A methionine on a beta strand offers both a greasy side chain and a backbone open to hydrogen bonding. It belongs to our target, a DUF6881 domain-containing protein from Hyphomicrobiales, at a site made of strands, loops and a helix.

Target sequence: MVKSYKNRLGVTYYLPDFGPPARWLMSVTPGGADLPTLYYFECDAQNLGRRAIHIYADGRMLLAYPGGLDGDHLPEGELPTVEEAEHDGLQTREIAKAEFDALWAALSRLEGTDELRAGG

Starting nanobody: QVQLVESGGGLVQPGGSLRLSCAASGFLDSFIMMAWFRQAPGKEREGVSWLFVDSDFTTYVDSVKDRFTISRHNANNTVYLQMNMLKPEDTAIYYCAASDPNNRRLTYGNAYYWGQGTQVTVSS

Folding the sequences together gives this model.
């Protein structure tokens, strides 16, 4: 089943049905004020990103997942493979599940029942 | 309130080593992440290395992987960057940064505490 999400501007995004997690990826980019410098992804066997962590050069750390509101989006399509990313000059590598899960758990626990936004 | 003070920069020949230190005014365990950034003249500040405090997992930009090592020593509230096999392109001001739960999700502005920076110059 395709699930939809709506941002503050009324734009609807559609996410596919994800398979079970199969690999974990990390990318490093130059970043920018409005762009992450680190991307962590949990992907299924088709390289659809089912969870993501975005770390910005200014220190913001945001989670992207189905049902997250007003947070960062998951990609709607397949992520490049490590080989495709390297061909395009991107710094992407596969990481251990434990590395992804540890960071996710730390950031998720801090949310409790609160939204992943500015606020006390 | 949180203060970070870098030290250990200097002039070094290509192939040399330096160890940068970042002394924090609080307990390191109160942060989510410690990081080193660098800024070369005329360029944007870029991330170099990150240490996730809860798990001790480390991450590096590919250009420094296997040459730089981030580590921490809780007893003196200090984070280190060991820099080996230095190259002229590593020349920059190096900044220590820290992120904690209260700052991680701002809608705008800077979510890091920053140090003042320490100069590293790699020149023959």
């Amino acid at each position: 089943m395709v699930k939809s999400y709506k941002n503050r501007l009324g734009v609807t995004y559609y996410l596919p049905d994800f398979g079970p997690p199969a690999r974990w990826l990390m990318s490093v980019t130059p970043g920018g004020a409005d762009l992450p410098t680190l991307y962590y992804f949990e992907c299924d066997a088709q390289n659809l990103g089912r969870r993501a962590i975005h770390i910005y050069a200014d220190g913001r750390m945001l989670l992207a997942y189905p049902g997250g509101l007003d947070g960062d989006h998951l990609p709607e399509g397949e992520l490049p493979t490590v080989e495709e990313a390297e061909h395009d000059g991107l710094q992407t590598r596969e990481i251990a599940k434990a590395e992804f899960d540890a960071l996710w758990a730390a950031l998720s626990r801090l949310e409790g029942t609160d939204e992943l936004r500015a606020g006390g | 309130q949180v203060q970070l003070v870098e030290s250990g920069g200097g002039l070094v020949q290509p192939g040399g080593s330096l160890r940068l230190s970042c002394a924090a005014s609080g307990f390191l365990d109160s942060f989510i992440m410690m990081a080193w950034f660098r800024q070369a003249p005329g360029k944007e500040r870029e991330g170099v290395s990150w240490l996730f405090v809860d798990s001790d997992f480390t991450t590096y930009v590919d250009s420094v992987k296997d040459r730089f090592t981030i580590s921490r020593h809780n007893a003196n509230n200090t984070v280190y960057l060991q820099m080996n096999m230095l190259k002229p392109e590593d020349t920059a001001i190096y900044y220590c940064a820290a992120s904690d739960p209260n700052n991680r999700r701002l809608t705008y502005g800077n979510a890091y505490y920053w140090g003042q920076g320490t100069q590293v110059t790699v020149s023959s």

All structures and binding changes here are computed predictions, not experimental observations. Numbering runs sequentially along each chain, without an antibody scheme.

Initially, the binder's CDR1 rests on target Met61, CDR2 spans the strands and helix, and CDR3 hydrogen-bonds to the backbone of target Asp58 and Met61. Each trial mutates the incumbent, the best design so far.

Problem: Are M33L and F52I tolerated without loss of predicted affinity?

Solution: No, predicted affinity falls sharply. Binder Met33 in CDR1 lies against target Ile55 and Met61, and binder Phe52 in CDR2 against target Tyr40, Ile55 and Leu103. The variant cannot be placed reliably. Isoleucine may fill this hydrophobic patch less well than a ring, but the mutations are not tested separately.

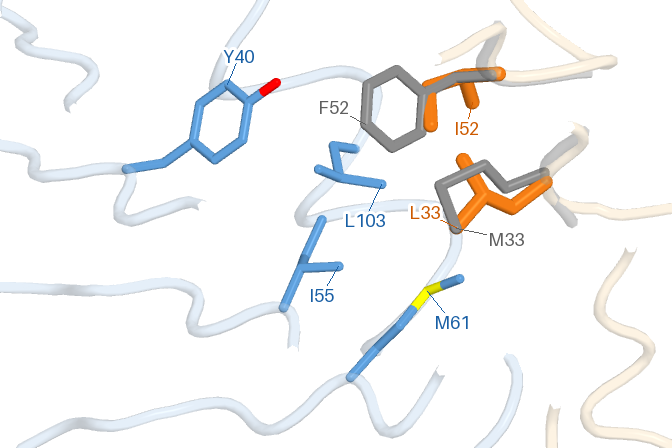
F52I and M33L are overlaid on the earlier pose, with old side chains gray, new ones orange, and target Tyr40, Ile55, Met61 and Leu103 blue. The close-ups each come from a single predicted structure, whose polar contacts are dashed; the text goes by what most predictions agree on, which may be fewer bonds.

Problem: How does M33L with P101L rate as a modification?

Solution: Very harmful, the prediction says. Binder Met33 touches target Ile55 and Met61, while Pro101 in CDR3 meets target Leu110. Both replacements remain hydrophobic, yet no dependable pose emerges, and the contacts do not explain why.

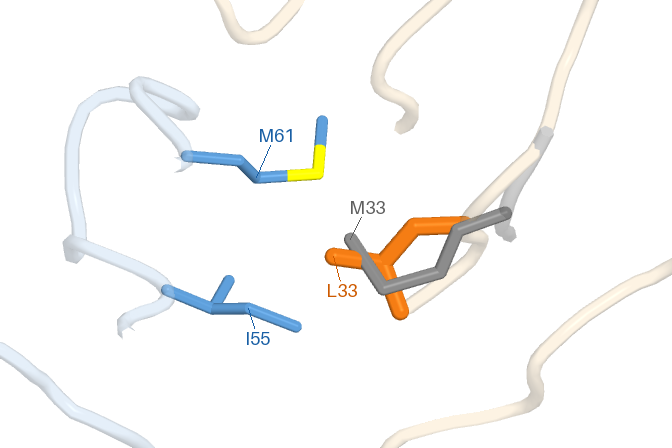
M33L is shown beside target Ile55 and Met61.

Problem: Would F57S with P101L count as affinity-maturing?

Solution: Yes, predicted affinity matures, and this variant becomes the incumbent. In CDR2, Phe57 lies along target Ala98, Glu99 and Ala102, whereas serine hydrogen-bonds to that glutamate. Binder Leu101 reaches beyond target Leu110 to Leu107 and Arg109. Binder Arg104 and Arg105 also gain salt bridges to target Asp70. A polar partner for the acid and broader packing on the helix may both contribute.

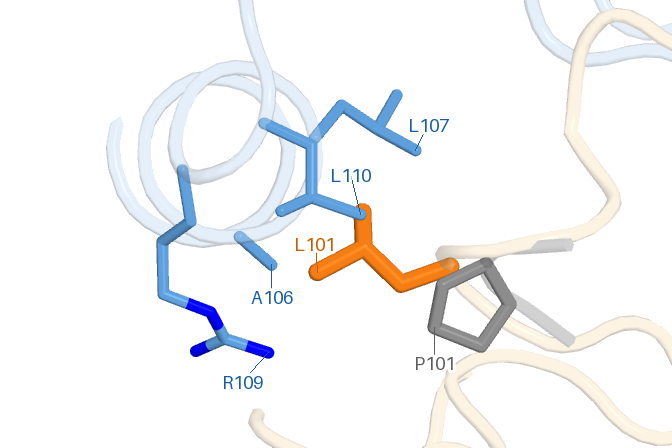
P101L is shown with target Ala106, Leu107, Arg109 and Leu110.

Problem: Would swapping the incumbent for the F52Y, R105K variant improve our hit?

Solution: No, a large setback is predicted, with no trustworthy pose. Binder Phe52 contacts target Tyr40 and Leu103, and Arg105 in CDR3 forms salt bridges with target Asp70 and Glu111. Tyrosine may push a hydroxyl into a nonpolar space, while lysine keeps the charge but may span the acids less well.

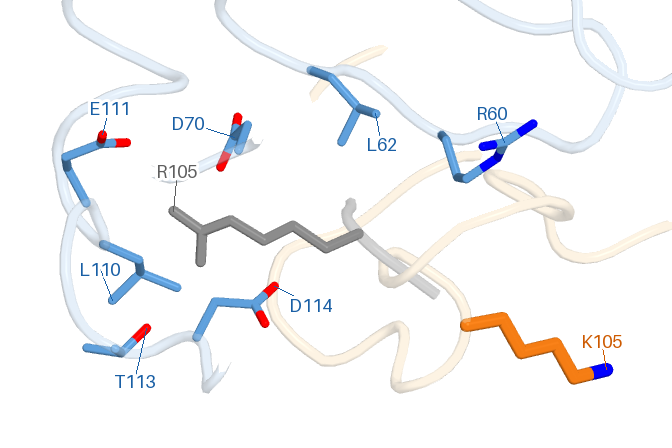
R105K is overlaid on the earlier pose near target Leu62, Asp70 and Glu111.

Problem: Can the binder take D54E and Y112D without losing modelled affinity?

Solution: No, modelled affinity drops steeply, and the binder's placement becomes uncertain. Asp54 in CDR2 only grazes target Ala106 and Arg109. Tyr112 in CDR3 covers the target's Ala57 to Gly59 turn, where aspartate would remove a ring and might repel target Asp58.

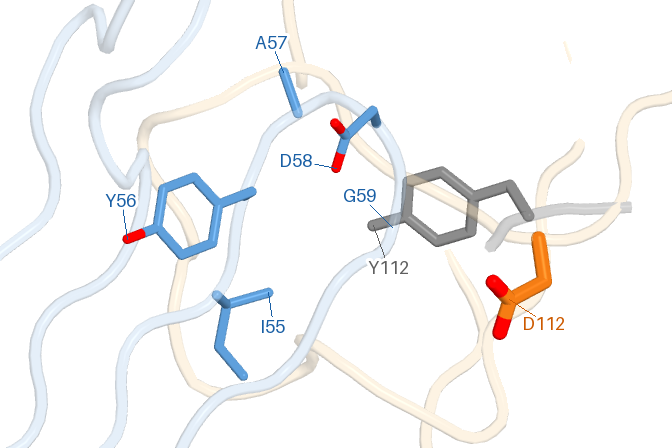
Y112D is overlaid on the earlier pose beside target Ala57, Asp58 and Gly59.

Problem: How should F52Y with L106I be rated?

Solution: Most likely very harmful to predicted binding, with no convincing pose. Leu106 in CDR3 hardly reaches target Arg60, whereas binder Phe52 sits against target Tyr40 and Leu103. A second failure involving tyrosine casts suspicion on its hydroxyl, though neither trial isolates it.

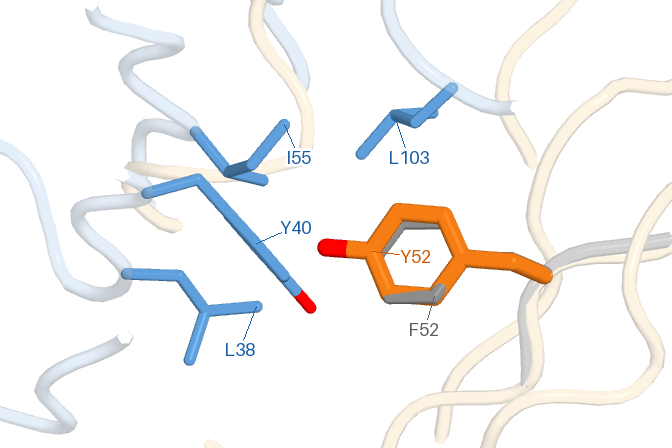
F52Y is overlaid on the earlier pose among target Leu38, Tyr40, Ile55 and Leu103.

Problem: Are D54Y and S55F expected to mature affinity?

Solution: No, they severely erode computed affinity. In CDR2, Asp54 skims target Ala106 and Arg109, and its neighbour Ser55 skims target Ala102. Adjacent aromatic rings may be too bulky beside this helix, although there is no reliable pose to confirm crowding.

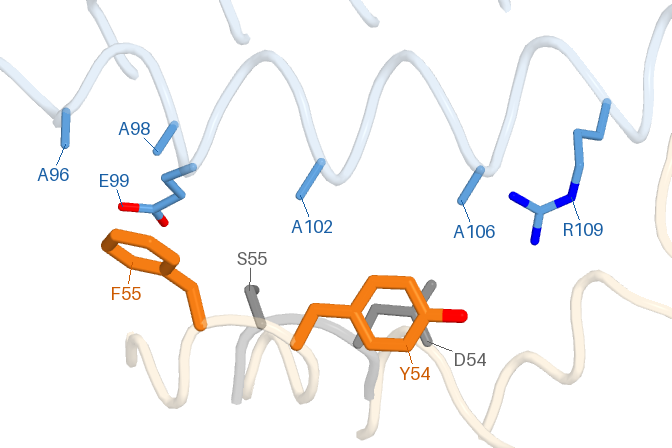
S55F and D54Y are shown with target Glu99, Ala102, Ala106 and Arg109.

Problem: Would the T107I, Y108F variant improve on the incumbent?

Solution: No, it is a major predicted setback. In CDR3, position 107 trades a glancing contact with target Arg60 for packing against target Leu62. Binder position 108 stays peripheral, moving from target Asp58 to Arg8 and Arg60. Meanwhile, binder Ser99 loses its hydrogen bond to target Gly59, binder Leu101 leaves target Arg109, and binder Arg105 loses its salt bridge to target Glu111. These losses plausibly outweigh the new packing.

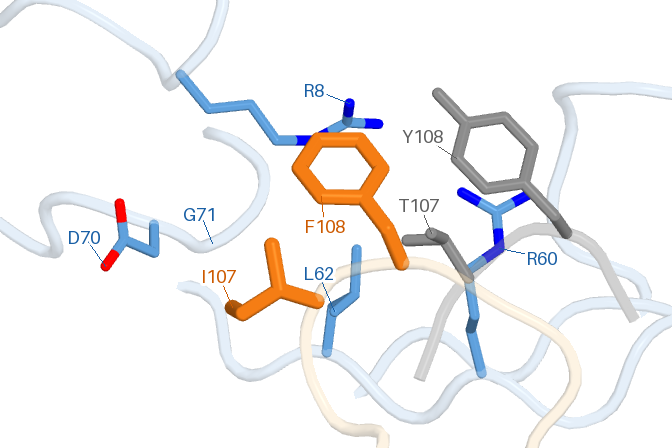
T107I and Y108F appear near target Arg8, Arg60 and Leu62, with the old binder overlaid on the new pose.

Problem: Are N102W and Y112F tolerated with predicted affinity intact?

Solution: No, the predicted loss is large. Asn102 in CDR3 brushes target Leu110, and tryptophan finds no steady partner. The binder shifts, and its Phe112 keeps only target Gly59, losing Ala57 and the backbone hydrogen bond to Asp58. Binder Ile32, Ser99 and Leu101 lose contacts too. A backbone bond needs no tyrosine hydroxyl, so its loss may reflect the overall shift.

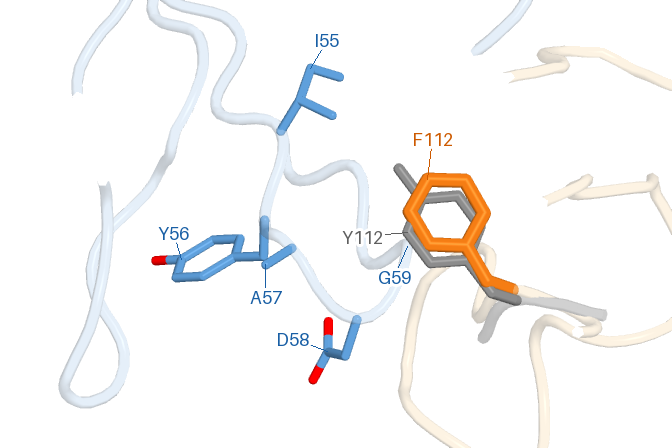
Y112F is shown with target Ala57, Asp58 and Gly59.

Problem: What rating do W50L and N102I earn?

Solution: Strongly harmful, by prediction, and no clear pose remains. Trp50 in CDR2 covers target Val28 and Leu38, while binder Asn102 scarcely meets target Leu110. Leucine may be too small to replace tryptophan's broad face on the strands, though N102I could share the blame.

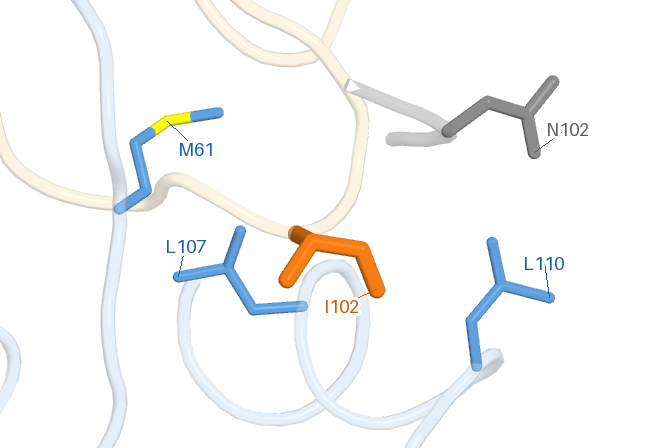
N102I is overlaid on the earlier pose near target Met61, Leu107 and Leu110.

Problem: Would T58V with S99Q be considered affinity-maturing?

Solution: No, expected affinity erodes badly, and the pose is unresolved. Thr58 in CDR2 lightly touches target Arg93. Ser99 in CDR3 hydrogen-bonds to the backbone of target Gly59 and rests against target Met61. Glutamine can also donate a hydrogen bond, but may be too long for so close an approach.

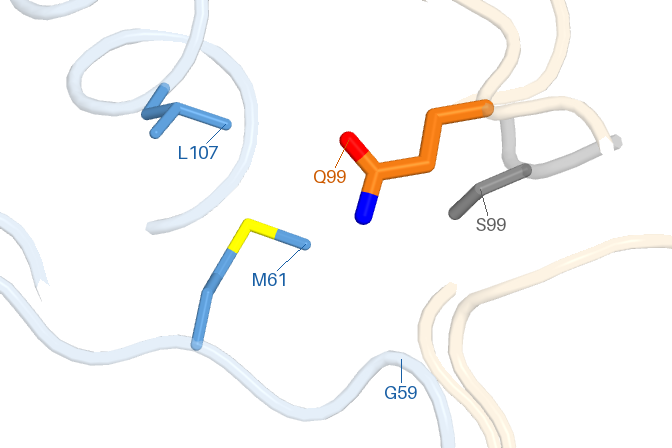
S99Q is shown with target Gly59, Met61 and Leu107.

Problem: Would adopting D54F and Y112G improve our hit?

Solution: No, the computed setback is severe, with no credible pose. Binder Asp54 has little contact to lose at target Ala106 and Arg109. Glycine, however, removes the binder ring covering target Ala57 to Gly59 and may loosen the backbone that bonds to target Asp58.

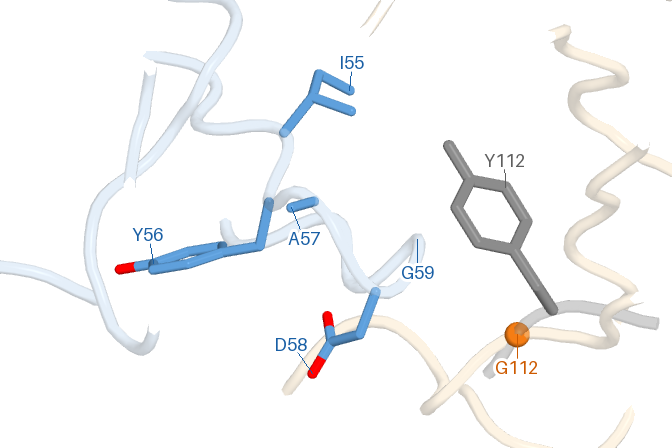
Y112G is shown beside target Ala57, Asp58 and Gly59.

Problem: Are D54V and N102E tolerated without loss of modelled affinity?

Solution: Yes, modelled affinity even improves, and both mutations join the incumbent. Where aspartate made only marginal contact, binder Val54 settles against target Ala102 and Ala106. A compact hydrophobic side chain plausibly suits these small helix residues. Binder Glu102 gives up the faint contact with target Leu110 and has no steady partner, so its contribution is unclear. The gain comes despite binder Arg105 losing its salt bridge to target Glu111.

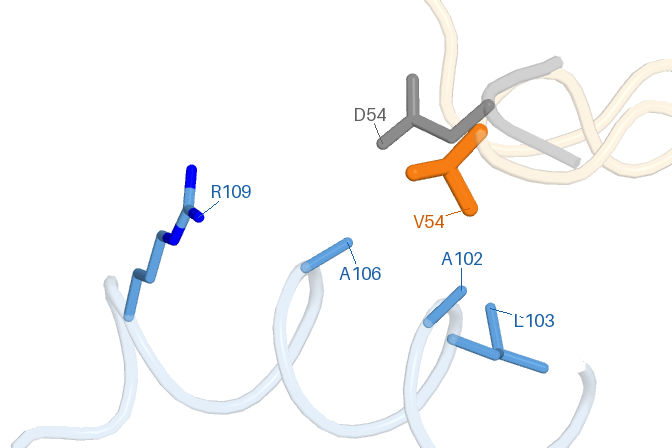
D54V is shown with target Ala102, Leu103, Ala106 and Arg109.

Problem: How does M33L with Y112F rate?

Solution: Beneficial, according to the prediction, and this becomes the incumbent. Binder Leu33 keeps target Met61 but releases Ile55. Binder Phe112 covers the same turn as tyrosine, and both it and binder Ala111 gain backbone hydrogen bonds to target Asp58. Binder Arg105 regains target Glu111, binder Ser99 moves its packing from target Met61 to Gly59, and binder Thr58 loses a hydrogen bond to target Arg93.

Better seating of CDR3 may explain the gain. Each mutation appeared earlier in a failing pair, so its partner or the surrounding design evidently matters.

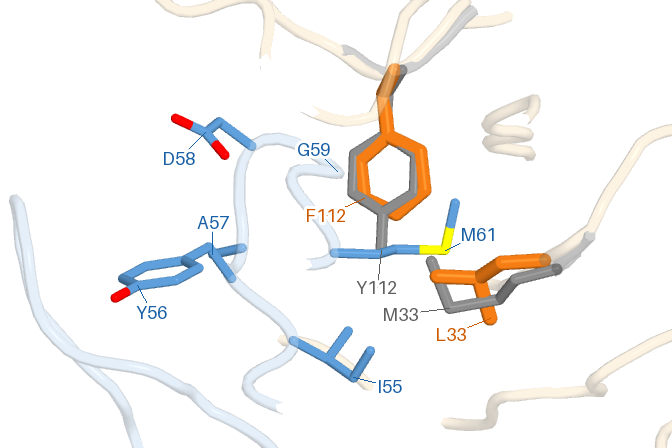
Y112F and M33L are shown with target Ile55, Ala57, Asp58, Gly59 and Met61.

Problem: Do I32V and A111G mature predicted affinity?

Solution: No, predicted affinity erodes. In CDR1, Val32 still contacts target Met61, as isoleucine does. In CDR3, Gly111 keeps the backbone bond to target Asp58 but loses alanine's packing against target Gly59 and Arg60. Binder Ser99 also stops packing against target Gly59. Each mutation removes just a methyl group, suggesting that a snug fit matters here.

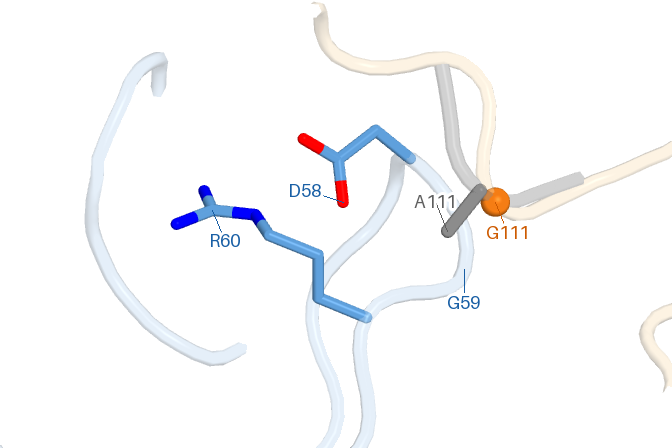
A111G is shown beside target Asp58, Gly59 and Arg60.

Problem: Would trading the incumbent for the L33N, W50Y variant be an improvement?

Solution: No, it is a large step back in the prediction, leaving no settled pose. Binder Leu33 contacts target Met61, and binder Trp50 spans target Val28, Thr37 and Leu38. A polar amide and a smaller ring probably match these largely nonpolar surfaces less well.

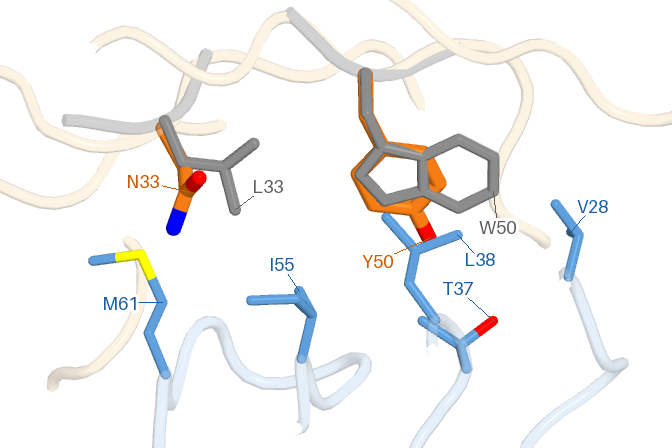
W50Y and L33N are overlaid on the earlier pose near target Val28, Thr37, Leu38 and Met61.

Problem: Can V54M and L106E be introduced without losing computed affinity?

Solution: No, computed affinity falls heavily. Binder Met54 keeps target Ala106 but loses Ala102. Binder Leu106 grazes target Arg60, yet glutamate there makes no lasting contact, so a nearby opposite charge does not guarantee a salt bridge. Binder Ser99 also releases target Gly59, and binder Leu101 leaves target Leu107, suggesting that CDR3 is unseated.

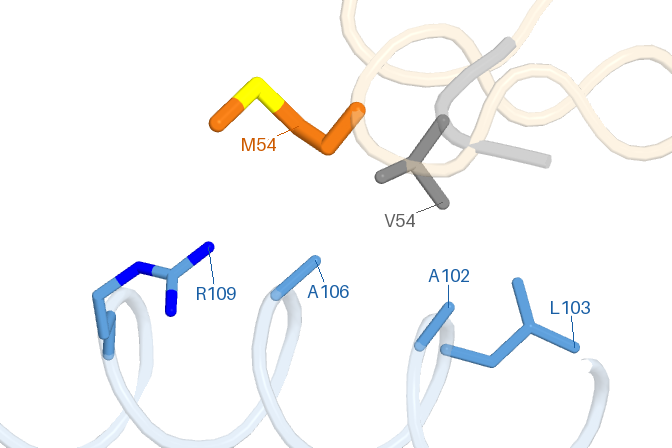
V54M is shown with target Ala102, Leu103, Ala106 and Arg109.

The best design overall carries M33L, D54V, F57S, P101L, N102E and Y112F. It is predicted to bind far better than the starting nanobody, with a confidently modelled interface.

Final sequence: QVQLVESGGGLVQPGGSLRLSCAASGFLDSFILMAWFRQAPGKEREGVSWLFVVSDSTTYVDSVKDRFTISRHNANNTVYLQMNMLKPEDTAIYYCAASDLENRRLTYGNAFYWGQGTQVTVSS

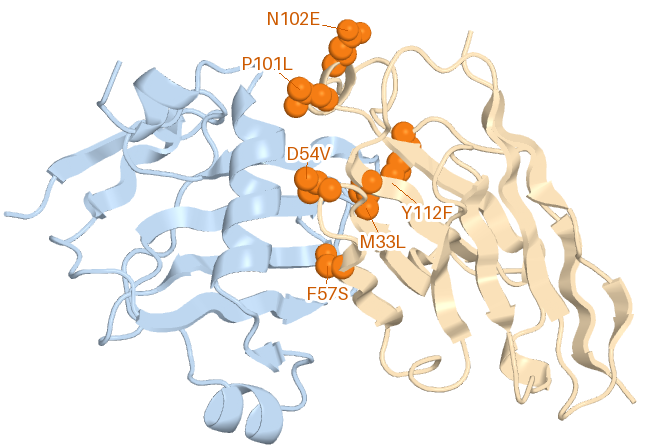
The whole final complex shows the target in pale blue, the binder in pale orange, and side chains that differ from the start as orange spheres.

The predictions favor a binder that covers this target's strands with hydrophobic side chains: Ile32 and Leu33 on target Met61, Trp50 across target Val28 and Leu38, and Phe52 against target Tyr40, Ile55 and the adjoining helix residue Leu103. Along that helix, they favor a compact valine at binder position 54, a serine at 57 to hydrogen-bond with target Glu99, and a leucine at 101 to reach target Leu107 and Leu110.

In CDR3, they favor small Ser99 and Ala111 and aromatic Phe112, holding the turn around target Asp58 through close packing and hydrogen bonds to its backbone. Binder Arg104 pairs with the backbone of target Met61 and, with binder Arg105, meets the charges of target Asp70 and Glu111.

Because the mutations come in pairs, individual preferences remain inferences. On the binder, the predictions argue against shrinking the rings at 50 and 52, adding a hydroxyl at 52, putting bulky side chains at 54, 55 or 99, making 33 polar, trimming 111 to glycine, or removing the ring at 112.